Mutating a minibinder against a BACK domain-containing protein

The target is a BACK domain-containing protein from Rhizophagus irregularis.

Target sequence: MNRYIYSGIISVENNEISLIIDVIISADELELLELYQQLEEVLLWNILEWKTKDIVKILQCDNFVNLHKVEIDLLCNNPEVIFESDDFLKMEETKLVQFLRCDYLKLEEIKIWEYLIKWESKIPIPY

Starting binder sequence: MKLERLKRLFEKFERFNGRVFAYYEAYLESGNPEAYRRFKGISEIREALYYRFLRYVFEEELEELLEEQ

Folding the sequences together gives this model.
């Protein structure tokens, strides 16, 4: 059996990952624990199929501890995926710090600095 | 050369540090709480980068010492 649960709430074979991400965010806000756990399992099993925009969207949410662990590990092993995307420039500072504190980030130090100078230079100083 | 790479990293750190101070100066001039929020956030990023820089320097020096033996 694929990811279809006996209740029939969500079918993996018929849904895009981006739609499932929107639904799990709503399930978290509405405290629908069983739906959340079913969707979390689907998302974890399909982590390699996520789009960069969806990775950033979940990273910016506060409550997805298990998804965050897997996302951070994926990004630390392939950091160019996020740093070269338009979505990188939209990351909040606190989430970016979590990423930078990854001890095994696979990127040359000079490149990390170059990306962060680019990220910071896009944000105007509020006078 | 390792010295040249360290110089380039330090130059980038100095540019970033300059931006941190620019946010603080904007707050002092305007009282804008968004400038202060930005200052705090980017200061945390600067500290994370500084820690990574120190690790990089330490690892390079240790590697050189081991090679000389």
């Amino acid at each position: 059996m694929n990811r279809y649960i006996y209740s029939g709430i969500i079918s993996v074979e018929n849904n895009e990952i981006s739609l499932i991400i929107d639904v799990i965010i709503s399930a978290d806000e509405l405290e629908l624990l069983e739906l959340y756990q079913q969707l979390e399992e689907v998302l974890l099993w399909n982590i390699l199929e996520w789009k960069t925009k969806d990775i950033v969207k979940i990273l910016q949410c506060d409550n997805f501890v298990n998804l965050h662990k897997v996302e951070i590990d994926l990004l630390c092993n392939n950091p160019e995926v996020i740093f070269e995307s338009d979505d990188f420039l939209k990351m909040e500072e606190t989430k970016l710090v979590q990423f930078l504190r990854c001890d095994y980030l696979k990127l040359e130090e000079i490149k990390i600095w170059e990306y962060l100078i680019k990220w910071e230079s896009k944000i105007p100083i509020p006078y | 050369m390792k010295l040249e790479r360290l110089k380039r990293l330090f130059e980038k750190f100095e540019r970033f540090n300059g931006r941190v101070f620019a946010y603080y100066e904007a707050y002092l001039e305007s009282g804008n709480p968004e400038a202060y929020r930005r200052f705090k956030g980017i200061s945390e990023i600067r500290e994370a980068l500084y820690y990574r820089f120190l690790r990089y320097v330490f690892e390079e020096e240790l590697e050189e010492l081991l090679e000389e033996q």

Every structure and binding outcome here is a computed prediction, with no affinity measurement behind it.

Round 1. From what the model says, A22G+R38K+I42K+I45Y likely diminishes binding relative to the parent, our best design at any given moment and for now the starting binder. Binder position 22 lies in helix 1 and the others in helix 2. Neither design settles reliably on the target, so we have no contacts to explain the loss. We keep the parent.

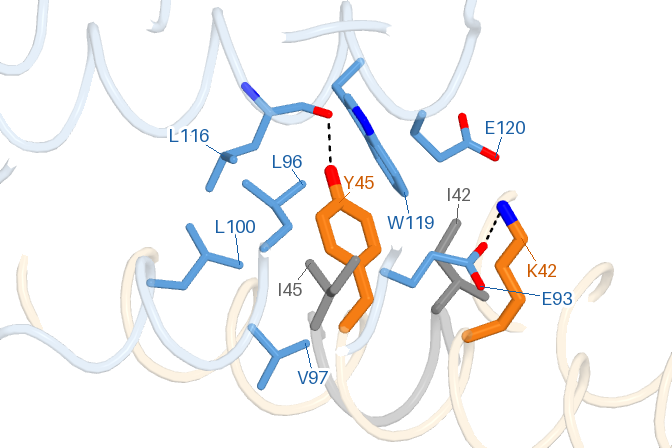
Binder mutations I45Y+I42K, with old side chains in gray, new ones in orange and target residues, including E93, L96, V97, L100 and W119, in blue. Throughout, dashed lines are the polar contacts of just the one model drawn; the discussion ignores those that don't recur across predictions.

Round 2. If we make Y56R, in helix 2, the binder is expected to bind about as strongly as the parent. The tyrosine had no dependable placement, whereas the arginine lies against target E109 and forms a salt bridge with it. The charges suit each other, but that brings no clear gain, and the parent stays.

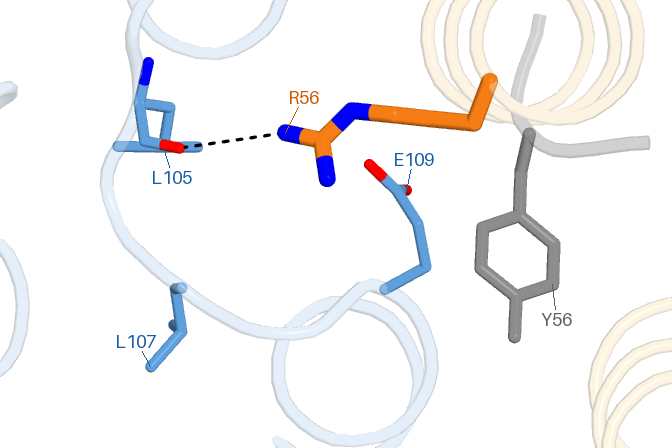
Binder mutation Y56R with target L105, L107 and E109.

Round 3. Carrying A26W+N32A+G41S+R55N, the binder forms a weaker predicted interaction than the parent does. These mutations span helix 1, the connecting loop and helix 2. With the docking uncertain before and after, we cannot say which is responsible, and we drop them all.

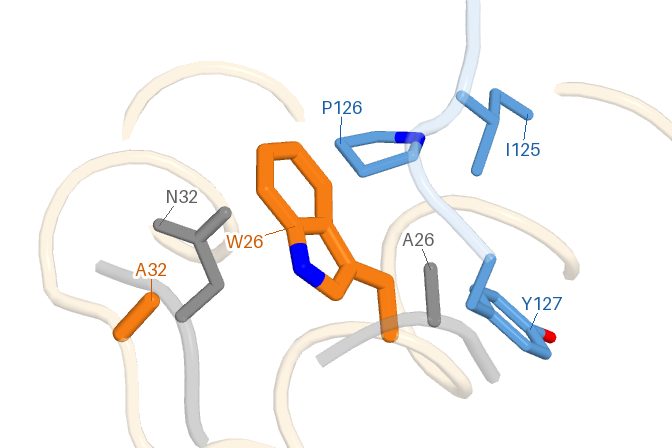
Binder mutations A26W+N32A with target I125, P126 and Y127.

Round 4. The R19K mutant is classed as roughly neutral for predicted affinity. This helix 1 swap preserves the positive charge, and the lysine forms a salt bridge with target E120 and touches I125. We have no trustworthy arginine contacts to compare with, and we stay with the parent.

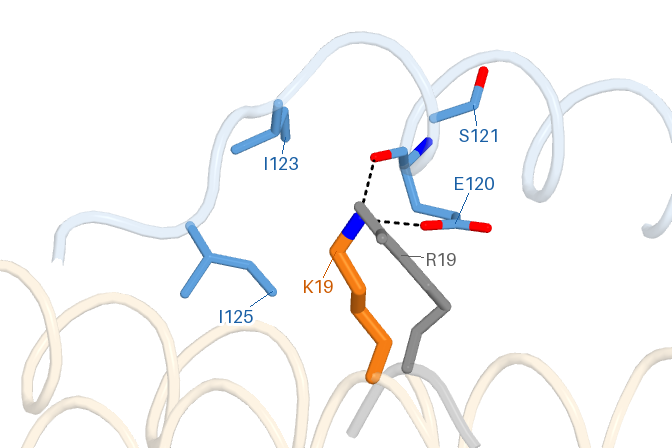
Binder mutation R19K with target E120, S121, I123 and I125.

Round 5. Against the parent, the E44M variant about ties on predicted affinity. An acid in helix 2 becomes a flexible, nonpolar side chain, yet the binder's placement remains unresolved. We leave this mutation behind.

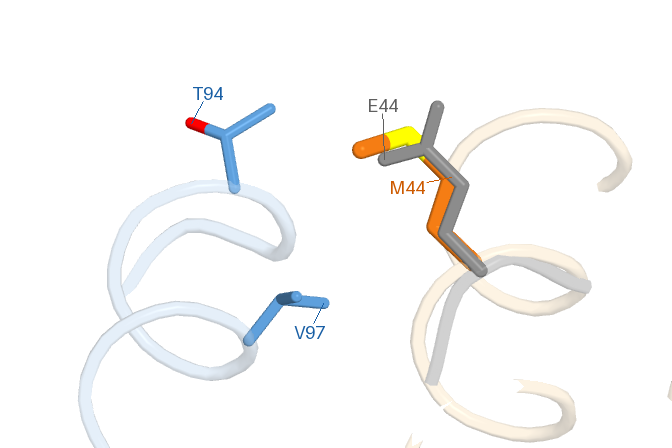
Binder mutation E44M with target T94 and V97.

Round 6. The model suggests that N32S+L49F+R52E+R55L reduces binding. Besides altering the loop, it enlarges a hydrophobic residue in helix 2, reverses one positive charge there and removes another. Any of these might matter, but there is no dependable complex in which to check. The parent stands.

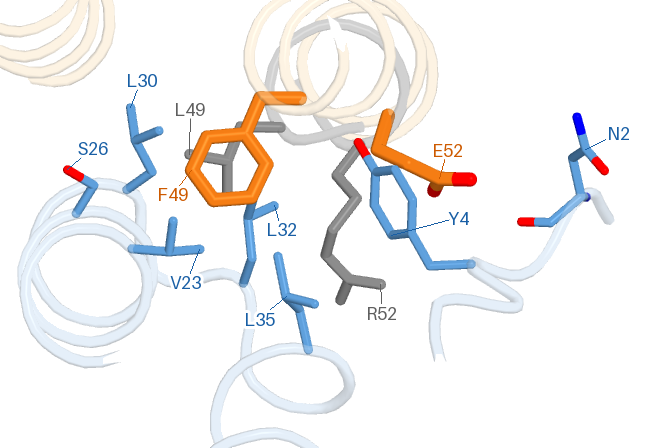
Binder mutations L49F+R52E, with the old binder laid onto the new pose, near target N2, Y4, V23, S26, L30, L32 and L35.

Round 7. With I45G, the binder is expected to hold the target less strongly. Glycine removes a hydrophobic side chain from helix 2 and tends to destabilize helices. Either effect could account for the loss, though neither design offers reliable contacts to tell us. We retain the isoleucine.

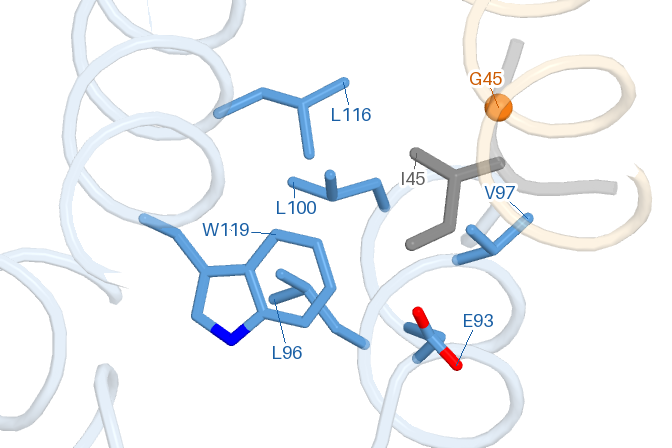
Binder mutation I45G with target E93, L96, V97, L100, L116 and W119.

Round 8. Bearing E29V+R37S+I45Y+R52H, the binder makes a modelled interaction weaker than the parent's. Position 29 is in helix 1 and the rest are in helix 2. Tyrosine at 45 has now appeared in two losing variants, but always in company and without a credible docking, so we cannot single it out. None is kept.

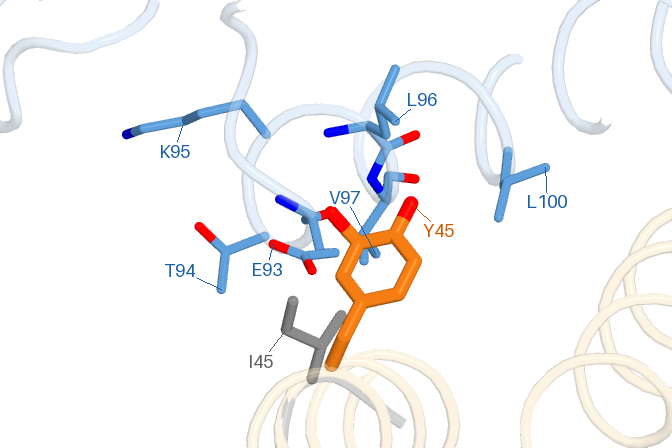
Binder mutation I45Y, with the old binder laid onto the new pose, near target E93, T94, K95, L96, V97 and L100.

Round 9. The prediction for A35R is reduced affinity. A small residue early in helix 2 becomes long and charged. Perhaps that spot has little room, but the placement is too uncertain to show it. The alanine stays.

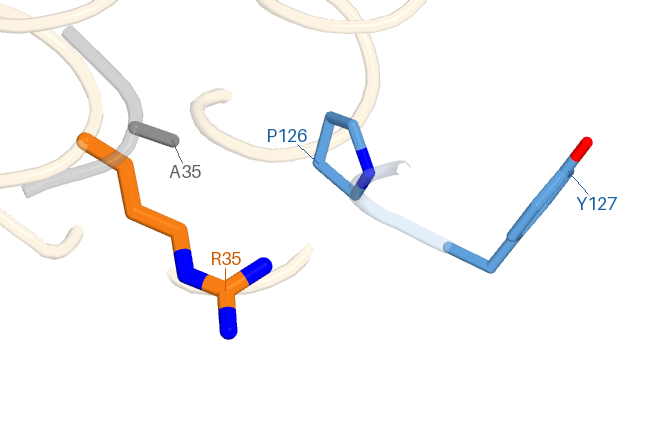
Binder mutation A35R, with the old binder laid onto the new pose, near target P126 and Y127.

Round 10. Compared with the parent, R8A+E34A+R52Q+Y56F loses on predicted affinity. It removes a charge from helix 1, and two charges and a hydroxyl from helix 2. Again there are no firm contacts to explain the result, and the parent is unchanged.

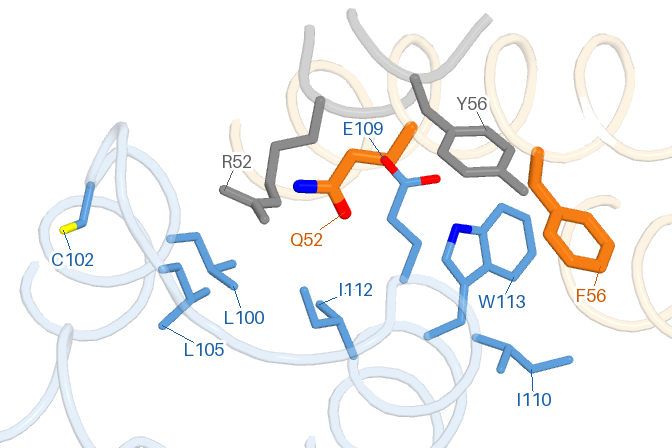
Binder mutations R52Q+Y56F with target residues including L100, C102, E109 and W113.

Round 11. According to the model, L9H+S30L+A35I+I42K probably weakens binding. One mutation pair falls in each helix, and each pair makes a hydrophobic position polar and a small one bulky. The binder still finds no convincing seat, so the cause is open and we discard the set.

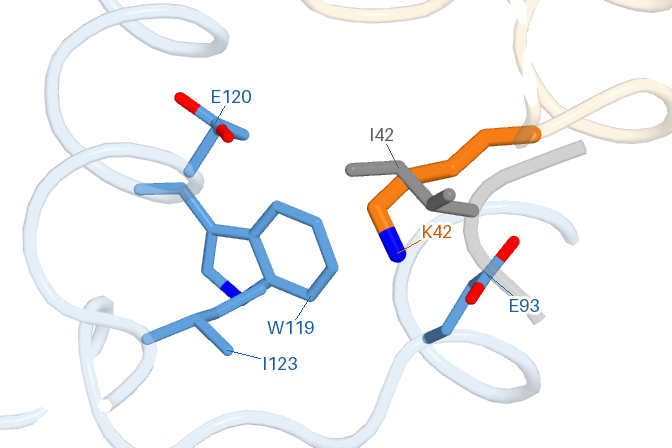
Binder mutation I42K with target E93, W119, E120 and I123.

Round 12. If we introduce K12I, the binder is predicted to bind far more strongly. Where the lysine in helix 1 had no settled position, the isoleucine nestles against target W113 and I117. An aromatic ring beside an aliphatic side chain makes a greasy surface, and burying a charge there would be costly. We can infer that isoleucine removes this penalty and lets the binder dock. K12I becomes the parent, and we now have an interface to read.

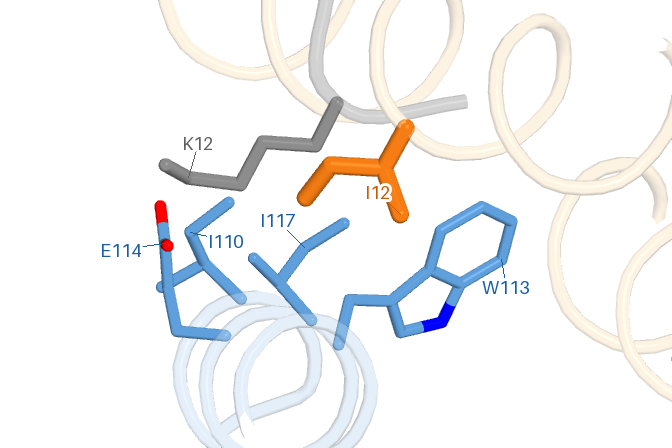
Binder mutation K12I with target I110, W113, E114 and I117.

Round 13. Carrying L49F, the binder forms a far weaker predicted interaction than its new parent. The leucine in helix 2 touches target W113 and L116, while phenylalanine keeps only W113. Helix 1 rearranges too: binder F13 loses target W113, F16 trades W119 for I117, and R19 trades I123 for I125. The rigid ring probably fits this space poorly and shifts the binder, so being hydrophobic is not enough. We keep the leucine.

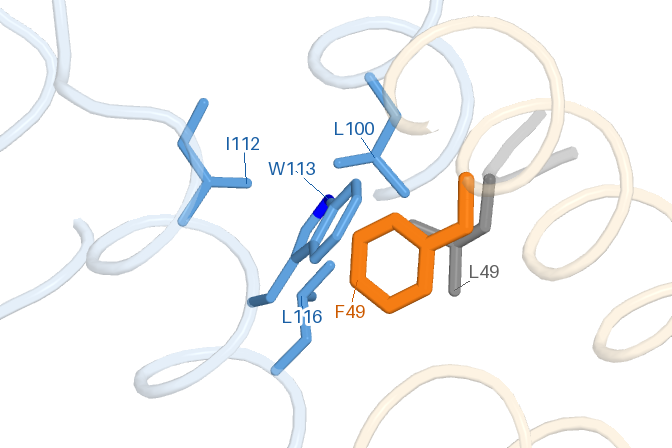
Binder mutation L49F with target L100, I112, W113 and L116.

Round 14. L9M comes out as about affinity-neutral in the prediction. In helix 1, methionine preserves the leucine's contacts with target I110 and W113 and also reaches E109, while binder R8 leans onto target E114. Both side chains seem to cover the hydrophobic patch adequately, and the extra contacts yield no clear benefit. The parent remains K12I.

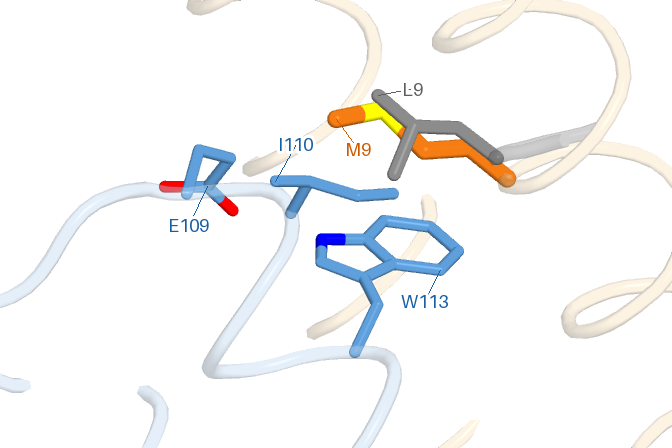
Binder mutation L9M with target E109, I110 and W113.

Round 15. Set against the parent, Y56S loses on computed affinity. The tyrosine in helix 2 rests on target E109, which the short serine only grazes. Elsewhere some contacts appear, but binder F16 loses target W119 and binder R19 loses I123. Since arginine also reached E109 and was tolerated in the starting binder, side-chain reach may be what counts here. The tyrosine stays.

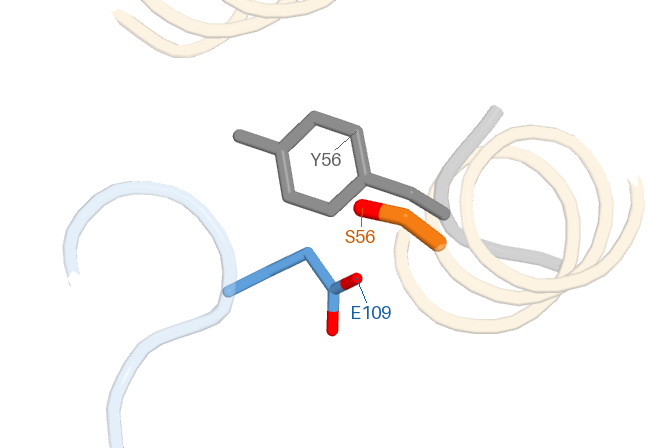
Binder mutation Y56S with target E109.

Round 16. Going by the model, R8L+R19A+A22G+A26K, all in helix 1, likely lowers affinity. Leucine at 8 keeps target I110 and adds W113 and I117, but gives up the salt bridge to E114. Alanine at 19 forfeits the salt bridge to target E120, the contact with I123 and hydrogen bonds to the backbone of E120 and P124. Position 22 just brushes target P126 either way, while lysine at 26 keeps P126 and adds Y127, including a backbone hydrogen bond. The lost polar anchors may outweigh the gains, though glycine could also loosen the helix, and binder L49 slips off target W113. We cannot separate these effects, and we take none of the mutations forward.

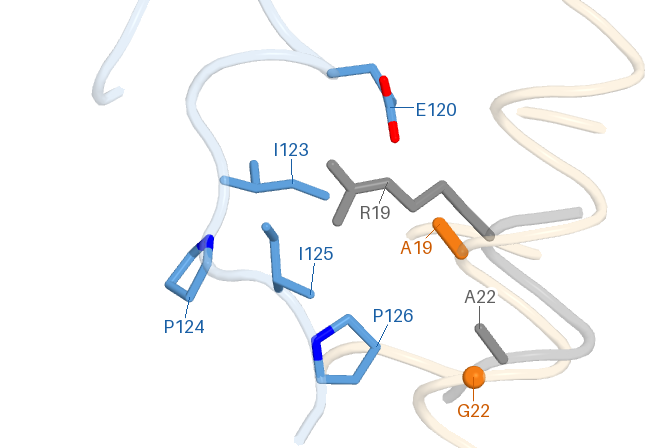
Binder mutations R19A+A22G with target E120, I123, P124, I125 and P126.

Round 17. With L9I+A22L+R37Q+E44Q, we expect binding about as strong as the parent's. In helix 1, isoleucine at 9 keeps target I110 and W113, and position 22 goes from skimming P126 to resting on I125. In helix 2, glutamine at 37 loses the salt bridge to target E93, and glutamine at 44 loosens the contact with V97. Meanwhile binder Y23 moves its hydrogen bond from the backbone of target P124 to E93. Gains and losses may cancel, or each may be small. The parent is retained.

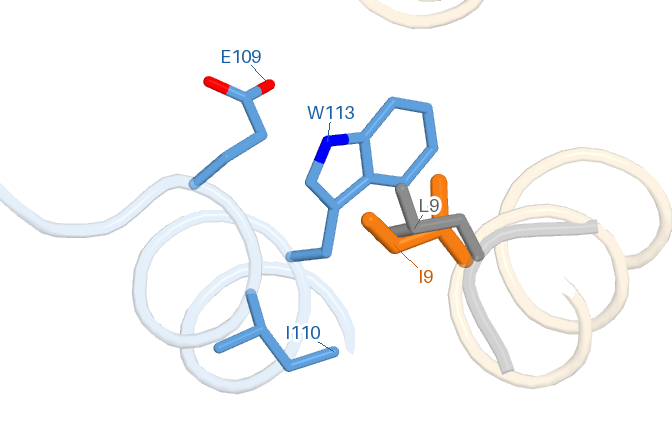
Binder mutation L9I with target E109, I110 and W113.

Round 18. Bearing R52S, the binder has a far weaker modelled interaction than the parent. This helix 2 arginine lies along target E109, forms a salt bridge with it and hydrogen-bonds to the backbone of L100 and C102. With serine, the model can no longer place the binder reliably. Arginine's length and its positive, hydrogen-bond-donating tip apparently tie these groups together in a way serine cannot. We keep R52.

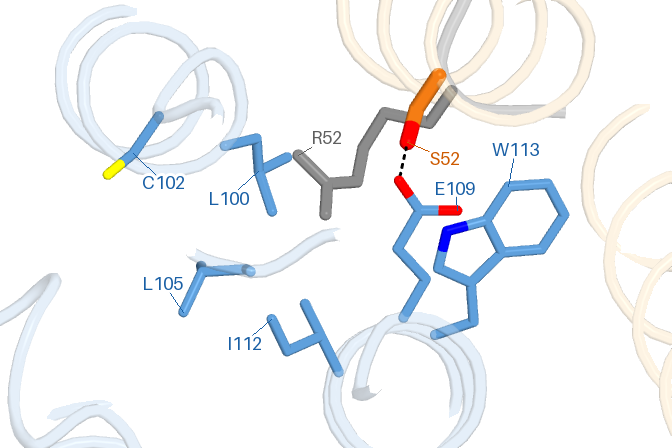
Binder mutation R52S with target L100, C102, L105, E109, I112 and W113.

Round 19. The R5D+L9M+R19K+K40I mutant is classed as enhancing predicted affinity. In helix 1, aspartate at 5 sits against target I110, which arginine only grazed, and methionine at 9 again adds E109 to I110 and W113. Lysine at 19 preserves the salt bridge and backbone hydrogen bond to target E120, while the bond to P124 moves to I123. Position 40, in helix 2, has no lasting target contact either way. Binder Y23 also switches from target P124 to E93, and binder R37 loses its salt bridge to E93. L9M alone was neutral on this parent, as was R19K on the starting binder, so the gain may come from R5D, K40I or the combination. We carry all four forward.

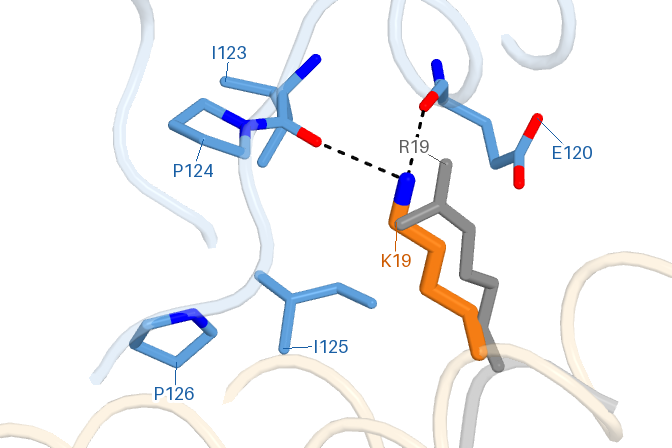
Binder mutation R19K with target E120, I123, P124, I125 and P126.

The best design overall is therefore R5D+L9M+K12I+R19K+K40I. It docks confidently in the model and is predicted to bind far more strongly than the starting binder.

Final binder sequence: MKLEDLKRMFEIFERFNGKVFAYYEAYLESGNPEAYRRFIGISEIREALYYRFLRYVFEEELEELLEEQ

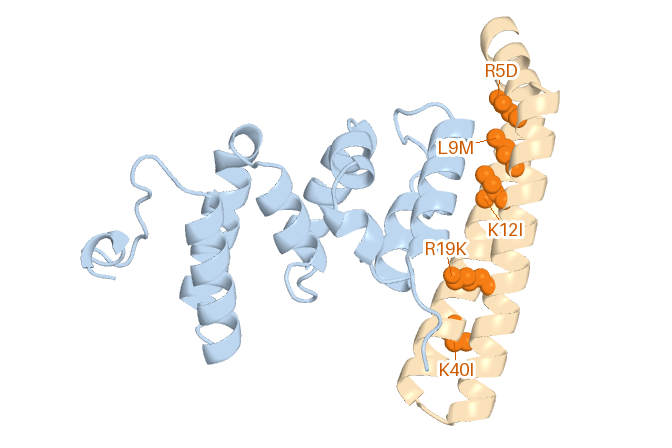
The whole final complex, with the target in pale blue, the binder in pale orange and side chains that differ from the start as orange spheres.

So what does this target want? The predictions favor a well-fitted hydrophobic core over its helical surface. The clearest cases are isoleucine at binder position 12, against target W113 and I117, and leucine at 49, against W113 and L116. Position 9 is more forgiving, covering target I110 and W113 with leucine, methionine or, in a combined variant, isoleucine. Binder I45 covers target L96, V97, L100 and W119. Binder F16, I42 and F53 extend the core, though none was tested alone.

Around that core, the predictions favor long, positive side chains facing the target's acids and exposed backbone. Binder R52, which engages target E109 and the backbone of L100 and C102, has the strongest support. Position 19 pairs with target E120 as either arginine or lysine, and 56 seems to need enough reach to meet E109. The final model also pairs binder R8 with target E114, R15 with E120, R37 with E92, R38 with E93 and R55 with D103, although their individual worth is unknown.

The predictions argue against lysine at binder position 12, phenylalanine at 49, and serine at 52 or 56. From the less certain starting design, they also discourage glycine at 45 and arginine at 35, where alanine ends up against target P126. What they favor is a snug nonpolar center with its polar anchors intact.